User: What chemical problem does this site pose for a nanobody?

Reply: The target, Immunity protein 50 of a Streptomyces polymorphic toxin system, presents acidic side chains mixed with aromatic patches, serine-bearing loops and exposed backbone. A binder has to cover the nonpolar parts while finding partners for the charged and polar groups it buries. All structures and outcomes here are computed, and none is measured.

User: These are the starting sequences, numbered sequentially along each chain.

Target: MELINLSDEEQGVVVRILRGGKFGEQPEYDFLEAEIIVSSHFAQGRLDLSISGYDLEVWRALLVSLSSGRSVTWLESGRSPRLIVNPEGDSGCAEISVYDAPVSQIEVTVPVSIDANWISRHRSKLDAIEREFPLI

Nanobody: QVQLVESGGGLVQAGGSLRLSCAASGYTFKHRPVGWYRQAPGKERELVAGISGGRDKTYYADSVKGRFTISRDNAKNTVYLQMNSLKPEDTAVYYCAARAYRASEGDYWGQGTQVTVSS

The two are predicted to dock like this:
Amino acid sequence: MELINLSDEEQGVVVRILRGGKFGEQPEYDFLEAEIIVSSHFAQGRLDLSISGYDLEVWRALLVSLSSGRSVTWLESGRSPRLIVNPEGDSGCAEISVYDAPVSQIEVTVPVSIDANWISRHRSKLDAIEREFPLI
Amino acid sequence: QVQLVESGGGLVQAGGSLRLSCAASGYTFKHRPVGWYRQAPGKERELVAGISGGRDKTYYADSVKGRFTISRDNAKNTVYLQMNSLKPEDTAVYYCAARAYRASEGDYWGQGTQVTVSS
């Protein structure tokens, strides 16, 4: 189930939810197991990622900042991958950077074409994820 | 490096109370769910209580509901387990645990604190 899809016909970055996880036997999930996938004709990469309900709340707030044209960073822990989304004004483009921390410390930056509805689509994706995976 | 350290265990008589603490370094509890587990000799480790990240929602094993309370102090980066009306069945080593962002790091566990409840 996609949380984030910032892709065009050539290349992009996707964050996909794989499953919910629990510390115990309670009905709600404690975390979501996910992956970040970078795809292009040139290079491909994958990072595993465990995200919390708080990380989703932050993403929802960052979508507001992105709607005003601001650059954002998601997952700012020194022990997590980071996703940086930089809208490039009126160009119909954004730069998407994925930085792998603490493991490889490689950063990949992928330019993508975006349309006028990308923020609303990502809000809908987040709503669908929260319905499918009830978090504590 | 991430480190979780439990403290506050000890010997207490049945009906007594203890408060356990789990302090973190290299890890920020306010963003992530945290669980308290216990393991008695010869038994599997079991979840006792959990607290969500920024949502501050809690859940408890049926065996401790109404007696135990999990809480978090974000200013001290510390999670607590208040244990009241203790029973001999609560005797165990108690651990706090948190999930890493990357699977390659595994879950973070403290070294545990012993709680012994005498009858």

Each candidate alters the running best, initially this nanobody, and is compared with it. What happens with R55→Y in CDR2 together with R102→P in CDR3?

Reply: The candidate is far inferior by the score. Binder R55 originally forms a salt bridge with target E57, and binder R102 with target D48 and D100. Both positive charges go, and proline also restricts the backbone. The model cannot place this nanobody reliably, and the blame cannot be divided between the changes.

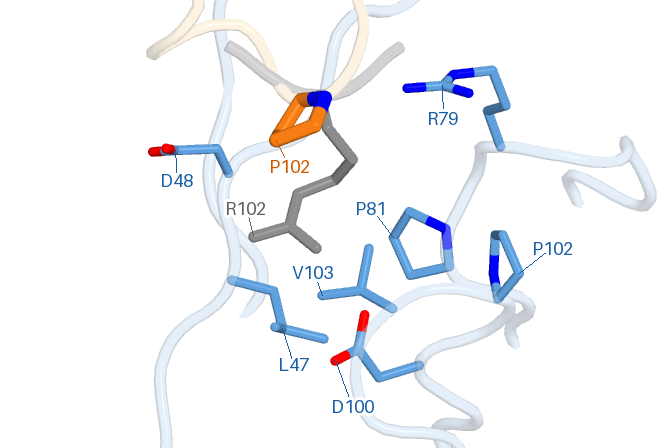
R102→P near target D48, P81 and D100, with the old side chain gray, the new one orange and target residues blue. The close-ups each come from a single predicted structure, whose polar contacts are dashed; the text follows the consensus of the predictions, so the two can differ.

User: What about Y101→F in CDR3?

Reply: By the score, it is inferior. The tyrosine lies against target L49, D55 and S80 and hydrogen-bonds to D55. Phenylalanine keeps the backbone pairing with target S50 but rests on R79 and S80, without the D55 bond. That suggests a polar group is useful here.

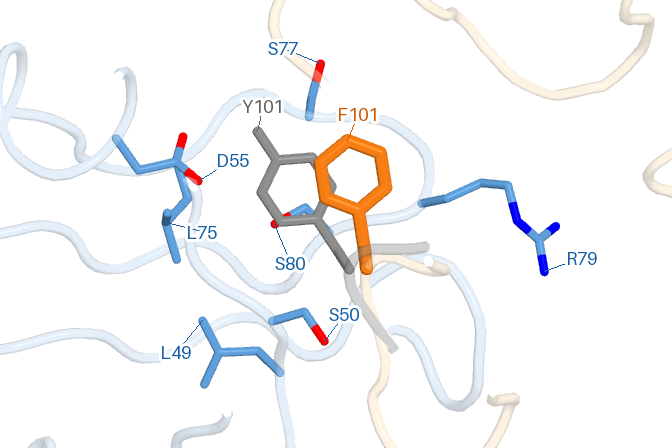
Y101→F near target S50, D55, R79 and S80.

User: And R32→K in CDR1?

Reply: This is inferior by the score. Arginine hydrogen-bonds to the side chain and backbone of target S50 and forms a salt bridge with D55, while lysine finds no lasting partner. Charge alone seems insufficient, perhaps because lysine lacks arginine's broad spread of hydrogen-bond donors.

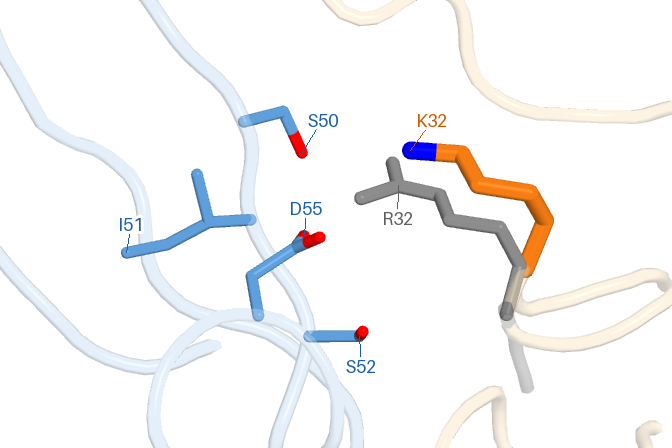
R32→K near target S50 and D55.

User: How does Y101→V fare?

Reply: It comes out far inferior by the score. Valine keeps the backbone pairing with target S50 and touches S80, but gives up L49 and D55. A short nonpolar side chain apparently replaces neither the tyrosine's packing nor its hydrogen bond.

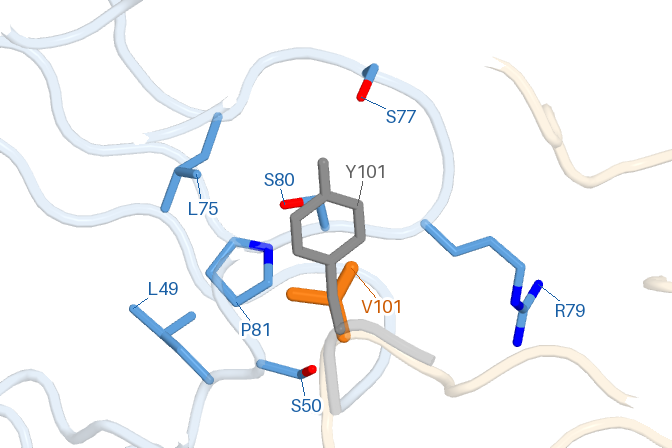
Y101→V near target L49, S50 and S80.

User: What does P33→Y do in CDR1?

Reply: The result is inferior by the score. Proline sits against target F23 and D30. Tyrosine keeps F23 and trades D30 for F31, while binder Y101 loses target L49. Despite the aromatic neighbours, the compact, rigid proline may suit this loop better.

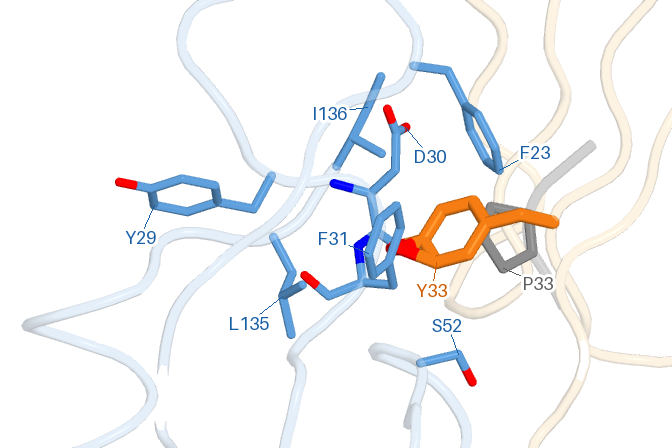
P33→Y near target F23, D30 and F31.

User: And R102→Y?

Reply: It is superior by the score and becomes the running best. Arginine's salt bridges to target D48 and D100 go, but tyrosine lies across target R79, S80, P81, A101 and V103, hydrogen-bonding to D100 and the A101 backbone. Binder A103 and S104 also gain contacts with target D48. A ring with a polar tip seems to fit these loops better than a flexible cation.

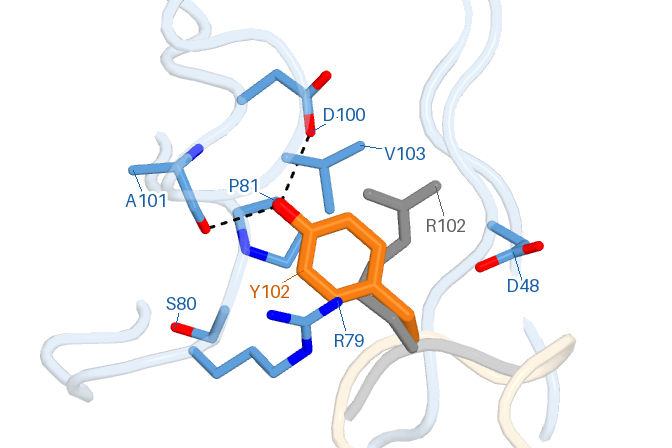
R102→Y among target R79, P81, D100, A101 and V103.

User: With Y102 in place, what about Y59→F in CDR2?

Reply: That candidate is inferior by the score. Tyrosine contacts target Q26, D30 and I136 and hydrogen-bonds to D30, whereas phenylalanine touches only E25 and Q26. The hydroxyl probably holds the ring in position.

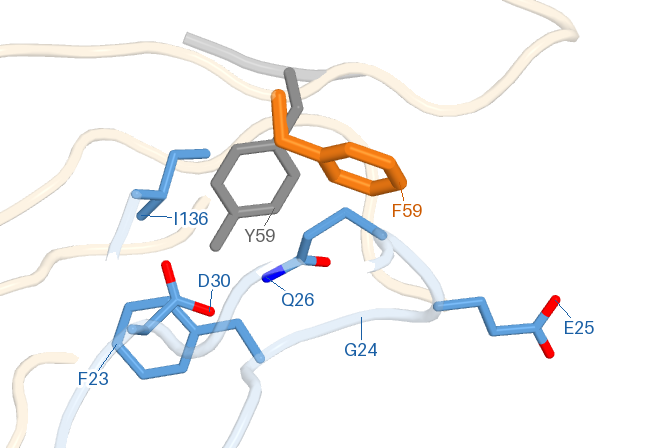
Y59→F near target E25, Q26, D30 and I136.

User: How about A103→T in CDR3?

Reply: By the score, threonine is inferior. Alanine nestles against target D48 and L49, with a backbone hydrogen bond to D48. Threonine adds contact with target S50 but loses that bond, so its branched side chain may push the backbone out of line.

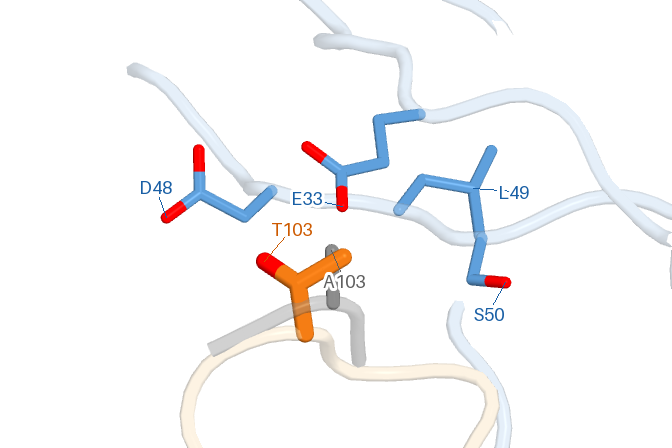
A103→T near target D48, L49 and S50.

User: What follows from Y102→S?

Reply: A candidate far inferior by the score. Serine only grazes target D48 and V103, losing the ring's broad packing and the bonds to D100 and A101. Binder S104 also lets go of target D48. A hydroxyl seems to be of little use without the ring that carries it into place.

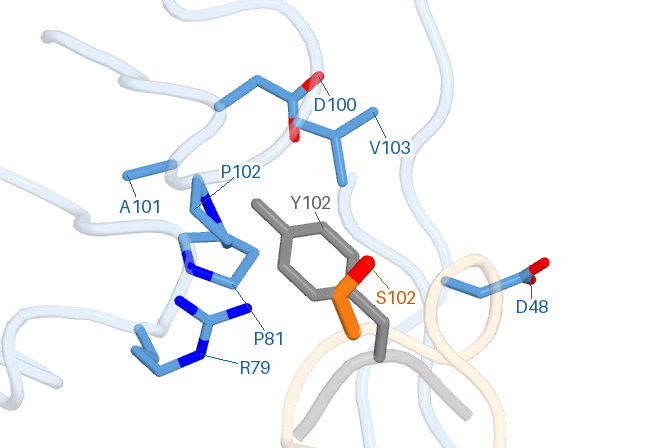
Y102→S near target D48, D100, A101 and V103.

User: And R99→Q in CDR3?

Reply: Glutamine is far inferior by the score. Like arginine, it lies against target F23 and F31 and hydrogen-bonds to S50, but it cannot form the salt bridge with E33. With so much else preserved, the missing charge is the likely cause.

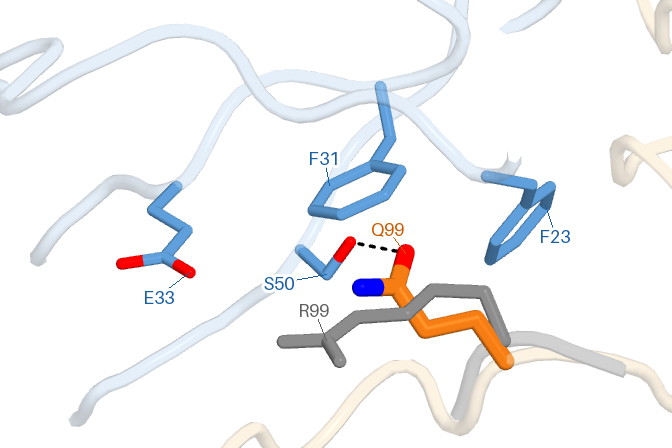
R99→Q near target F23, F31, E33 and S50.

User: What about S52→V in CDR2 combined with Y102→W?

Reply: The pair is inferior by the score. Valine keeps serine's contact with target I136 and adds D30, but binder Y59 loses its hydrogen bond to that aspartate. Tryptophan covers more of the target loops than tyrosine and still bonds to D100, though not to the A101 backbone. Either lost bond could matter, and neither change is isolated.

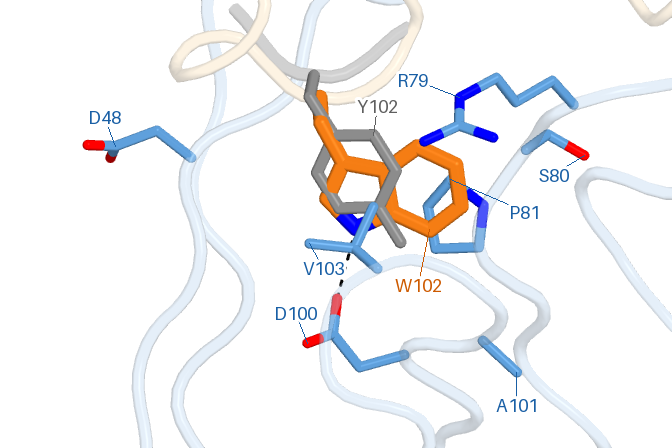
Y102→W near target R79, P81, D100 and A101.

User: How does E105→L in CDR3 compare?

Reply: It is about level by the score, so the running best keeps E105. Glutamate forms a salt bridge with target R79, while leucine makes no persistent contact. The bridge may be worth little, or new backbone bonds from binder G26 and A100 to target R79 and S50 may offset its loss.

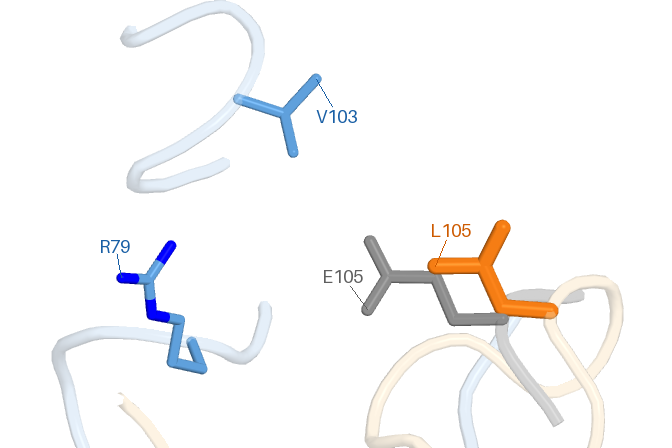
E105→L near target R79 and V103.

User: And V34→P in CDR1?

Reply: This one is far inferior by the score. Valine only brushes target F23, and proline has no stable contact. The larger effects lie elsewhere: binder H31 loses its backbone bond to target S52, binder P33 leaves target F23 and D30, and binder E44 comes close to the like-charged target E25. A second consecutive proline probably distorts the backbone supporting CDR1.

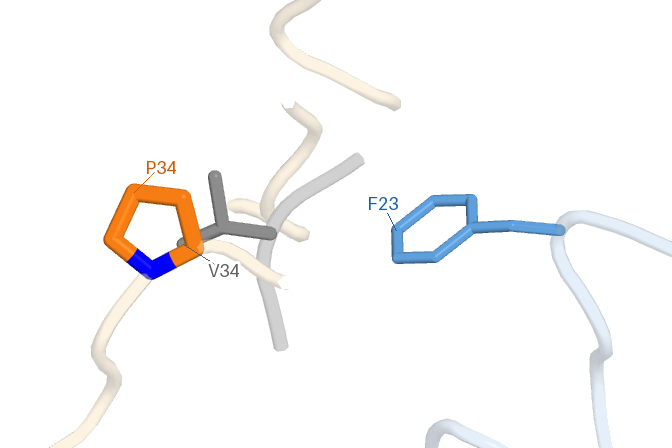
V34→P near target F23.

User: What happens with K57→M in CDR2 plus Y101→V?

Reply: Together they are inferior by the score. Methionine touches target I136 just as lysine does. Valine keeps target S50 and S80 but drops tyrosine's contacts with D55 and S77, and binder R55 loses its bridge to target E57. The result fits valine's earlier showing, but methionine's own effect is unknown.

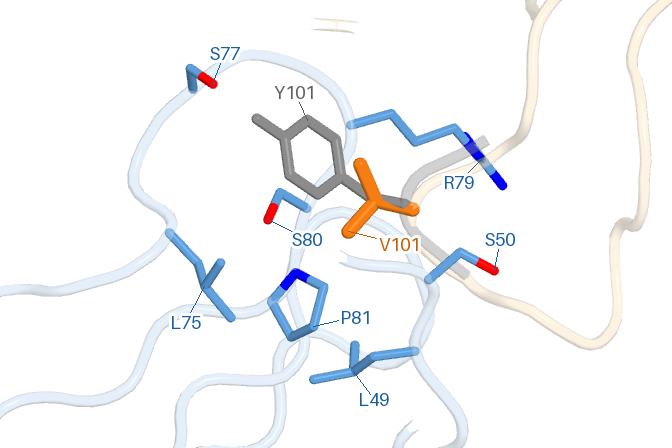
Y101→V near target S50, S77 and S80.

User: What about R99→K?

Reply: Lysine is inferior by the score. It preserves the salt bridge to target E33 and the packing on F23 and F31, but not the hydrogen bond to S50. Binder Y59 also loses its bond to target D30. Glutamine keeps the hydrogen bond and lysine the charge, so arginine's advantage may be that it supplies both.

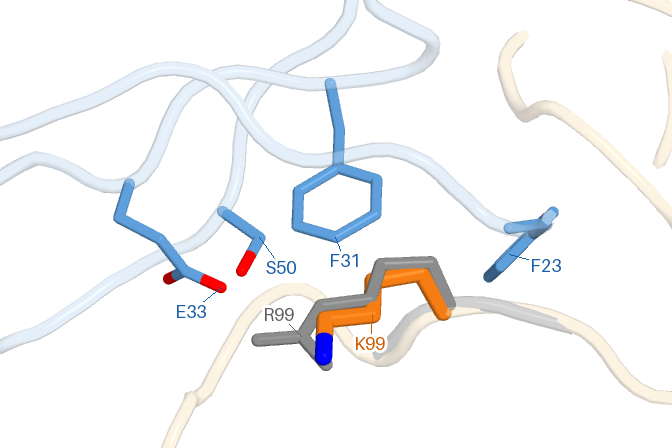
R99→K near target F23, F31, E33 and S50.

User: And Y101→D?

Reply: Aspartate is superior by the score, and the running best now carries D101 and Y102. It gives up tyrosine's bond to target D55, keeps the backbone pairing with S50 and lies against R79 and S80. Binder A100 gains a backbone bond to target S50, but binder R32 loses its bonds to the target S50 backbone and D55, and binder E105 its bridge to target R79.

The contacts do not fully explain the gain. Negative charge near target R79 may help, although no salt bridge appears. Since phenylalanine and valine both fall short, polarity seems to matter more here than size.

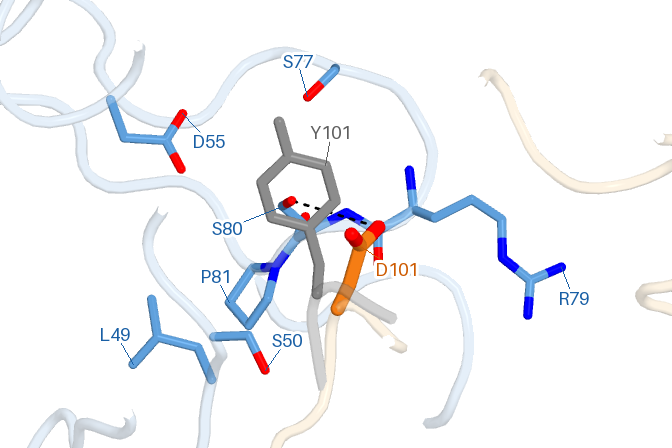
Y101→D near target S50, D55, R79 and S80.

User: How does H31→R in CDR1 fare?

Reply: It is inferior by the score. Arginine keeps histidine's backbone bond to target S52 and its packing on Y54, and even adds a hydrogen bond to Y54, so the contacts leave the decline unexplained. One possibility is that it sits poorly beside binder R32, another positive charge.

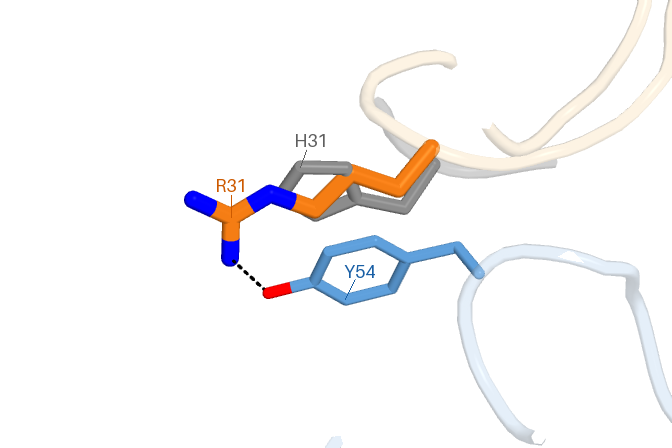
H31→R beside target Y54.

User: And H31→R together with R32→Q?

Reply: This pair is superior by the score, and both changes are carried forward. Binder R31 keeps target S52 and Y54, and now forms a salt bridge with D55 and hydrogen-bonds to S80 and the backbones of S50 and L75. Binder R32 only skims target S77 and R79 in the design being altered, whereas Q32 bonds to the target S50 backbone.

The neutral glutamine plausibly lets R31 take over the role R32 has in the starting nanobody. R32→Q is never tested alone, so the credit belongs to the combination.

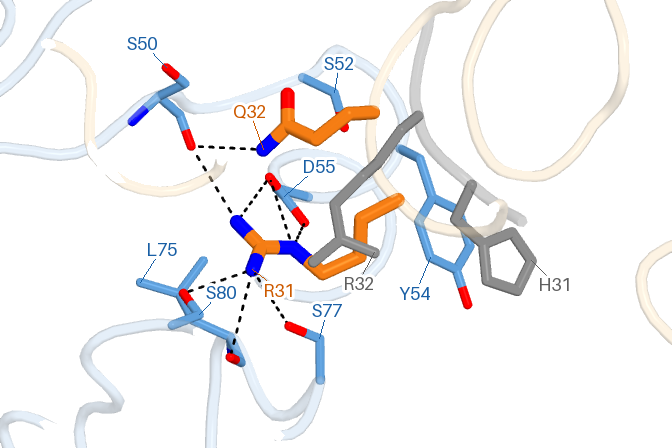
H31→R and R32→Q among target S50, Y54, D55, L75 and S80.

User: Which design is best overall, and what does this target want from a binder?

Reply: The best carries H31→R, R32→Q, Y101→D and R102→Y. It is far superior to the start by the score, and its interface is predicted with confidence.

Final nanobody: QVQLVESGGGLVQAGGSLRLSCAASGYTFKRQPVGWYRQAPGKERELVAGISGGRDKTYYADSVKGRFTISRDNAKNTVYLQMNSLKPEDTAVYYCAARADYASEGDYWGQGTQVTVSS

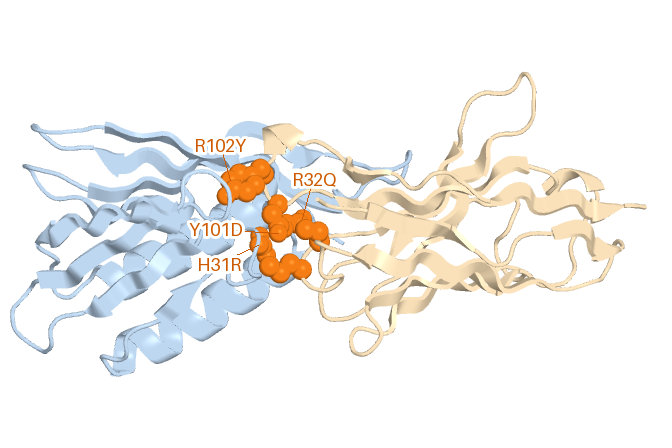
The whole final complex, with the target pale blue, the nanobody pale orange and side chains that differ from the start as orange spheres.

In CDR3, the predictions favor arginine at 99 to reach both target E33 and S50, and aspartate at 101, which pairs with the S50 backbone and, in the final design, hydrogen-bonds to target S77. They favor tyrosine at 102 to cover the loops around target P81 and V103 while bonding to D100, and a small alanine at 103 against target D48 and L49.

In CDR1, they favor one well-placed arginine facing target D55, best supplied by R31 with neutral Q32, followed by P33 against target F23 and F31. In CDR2, they favor tyrosine at 59, with its hydroxyl on target D30. The charge at binder position 105 appears dispensable.

The predictions disfavor nonpolar replacements at binder positions 59 and 101, a small side chain at 102, larger ones at 33 and 103, and proline at 34. They also disfavor lysine in place of an arginine that bridges several groups, glutamine at 99, and arginines at both 31 and 32.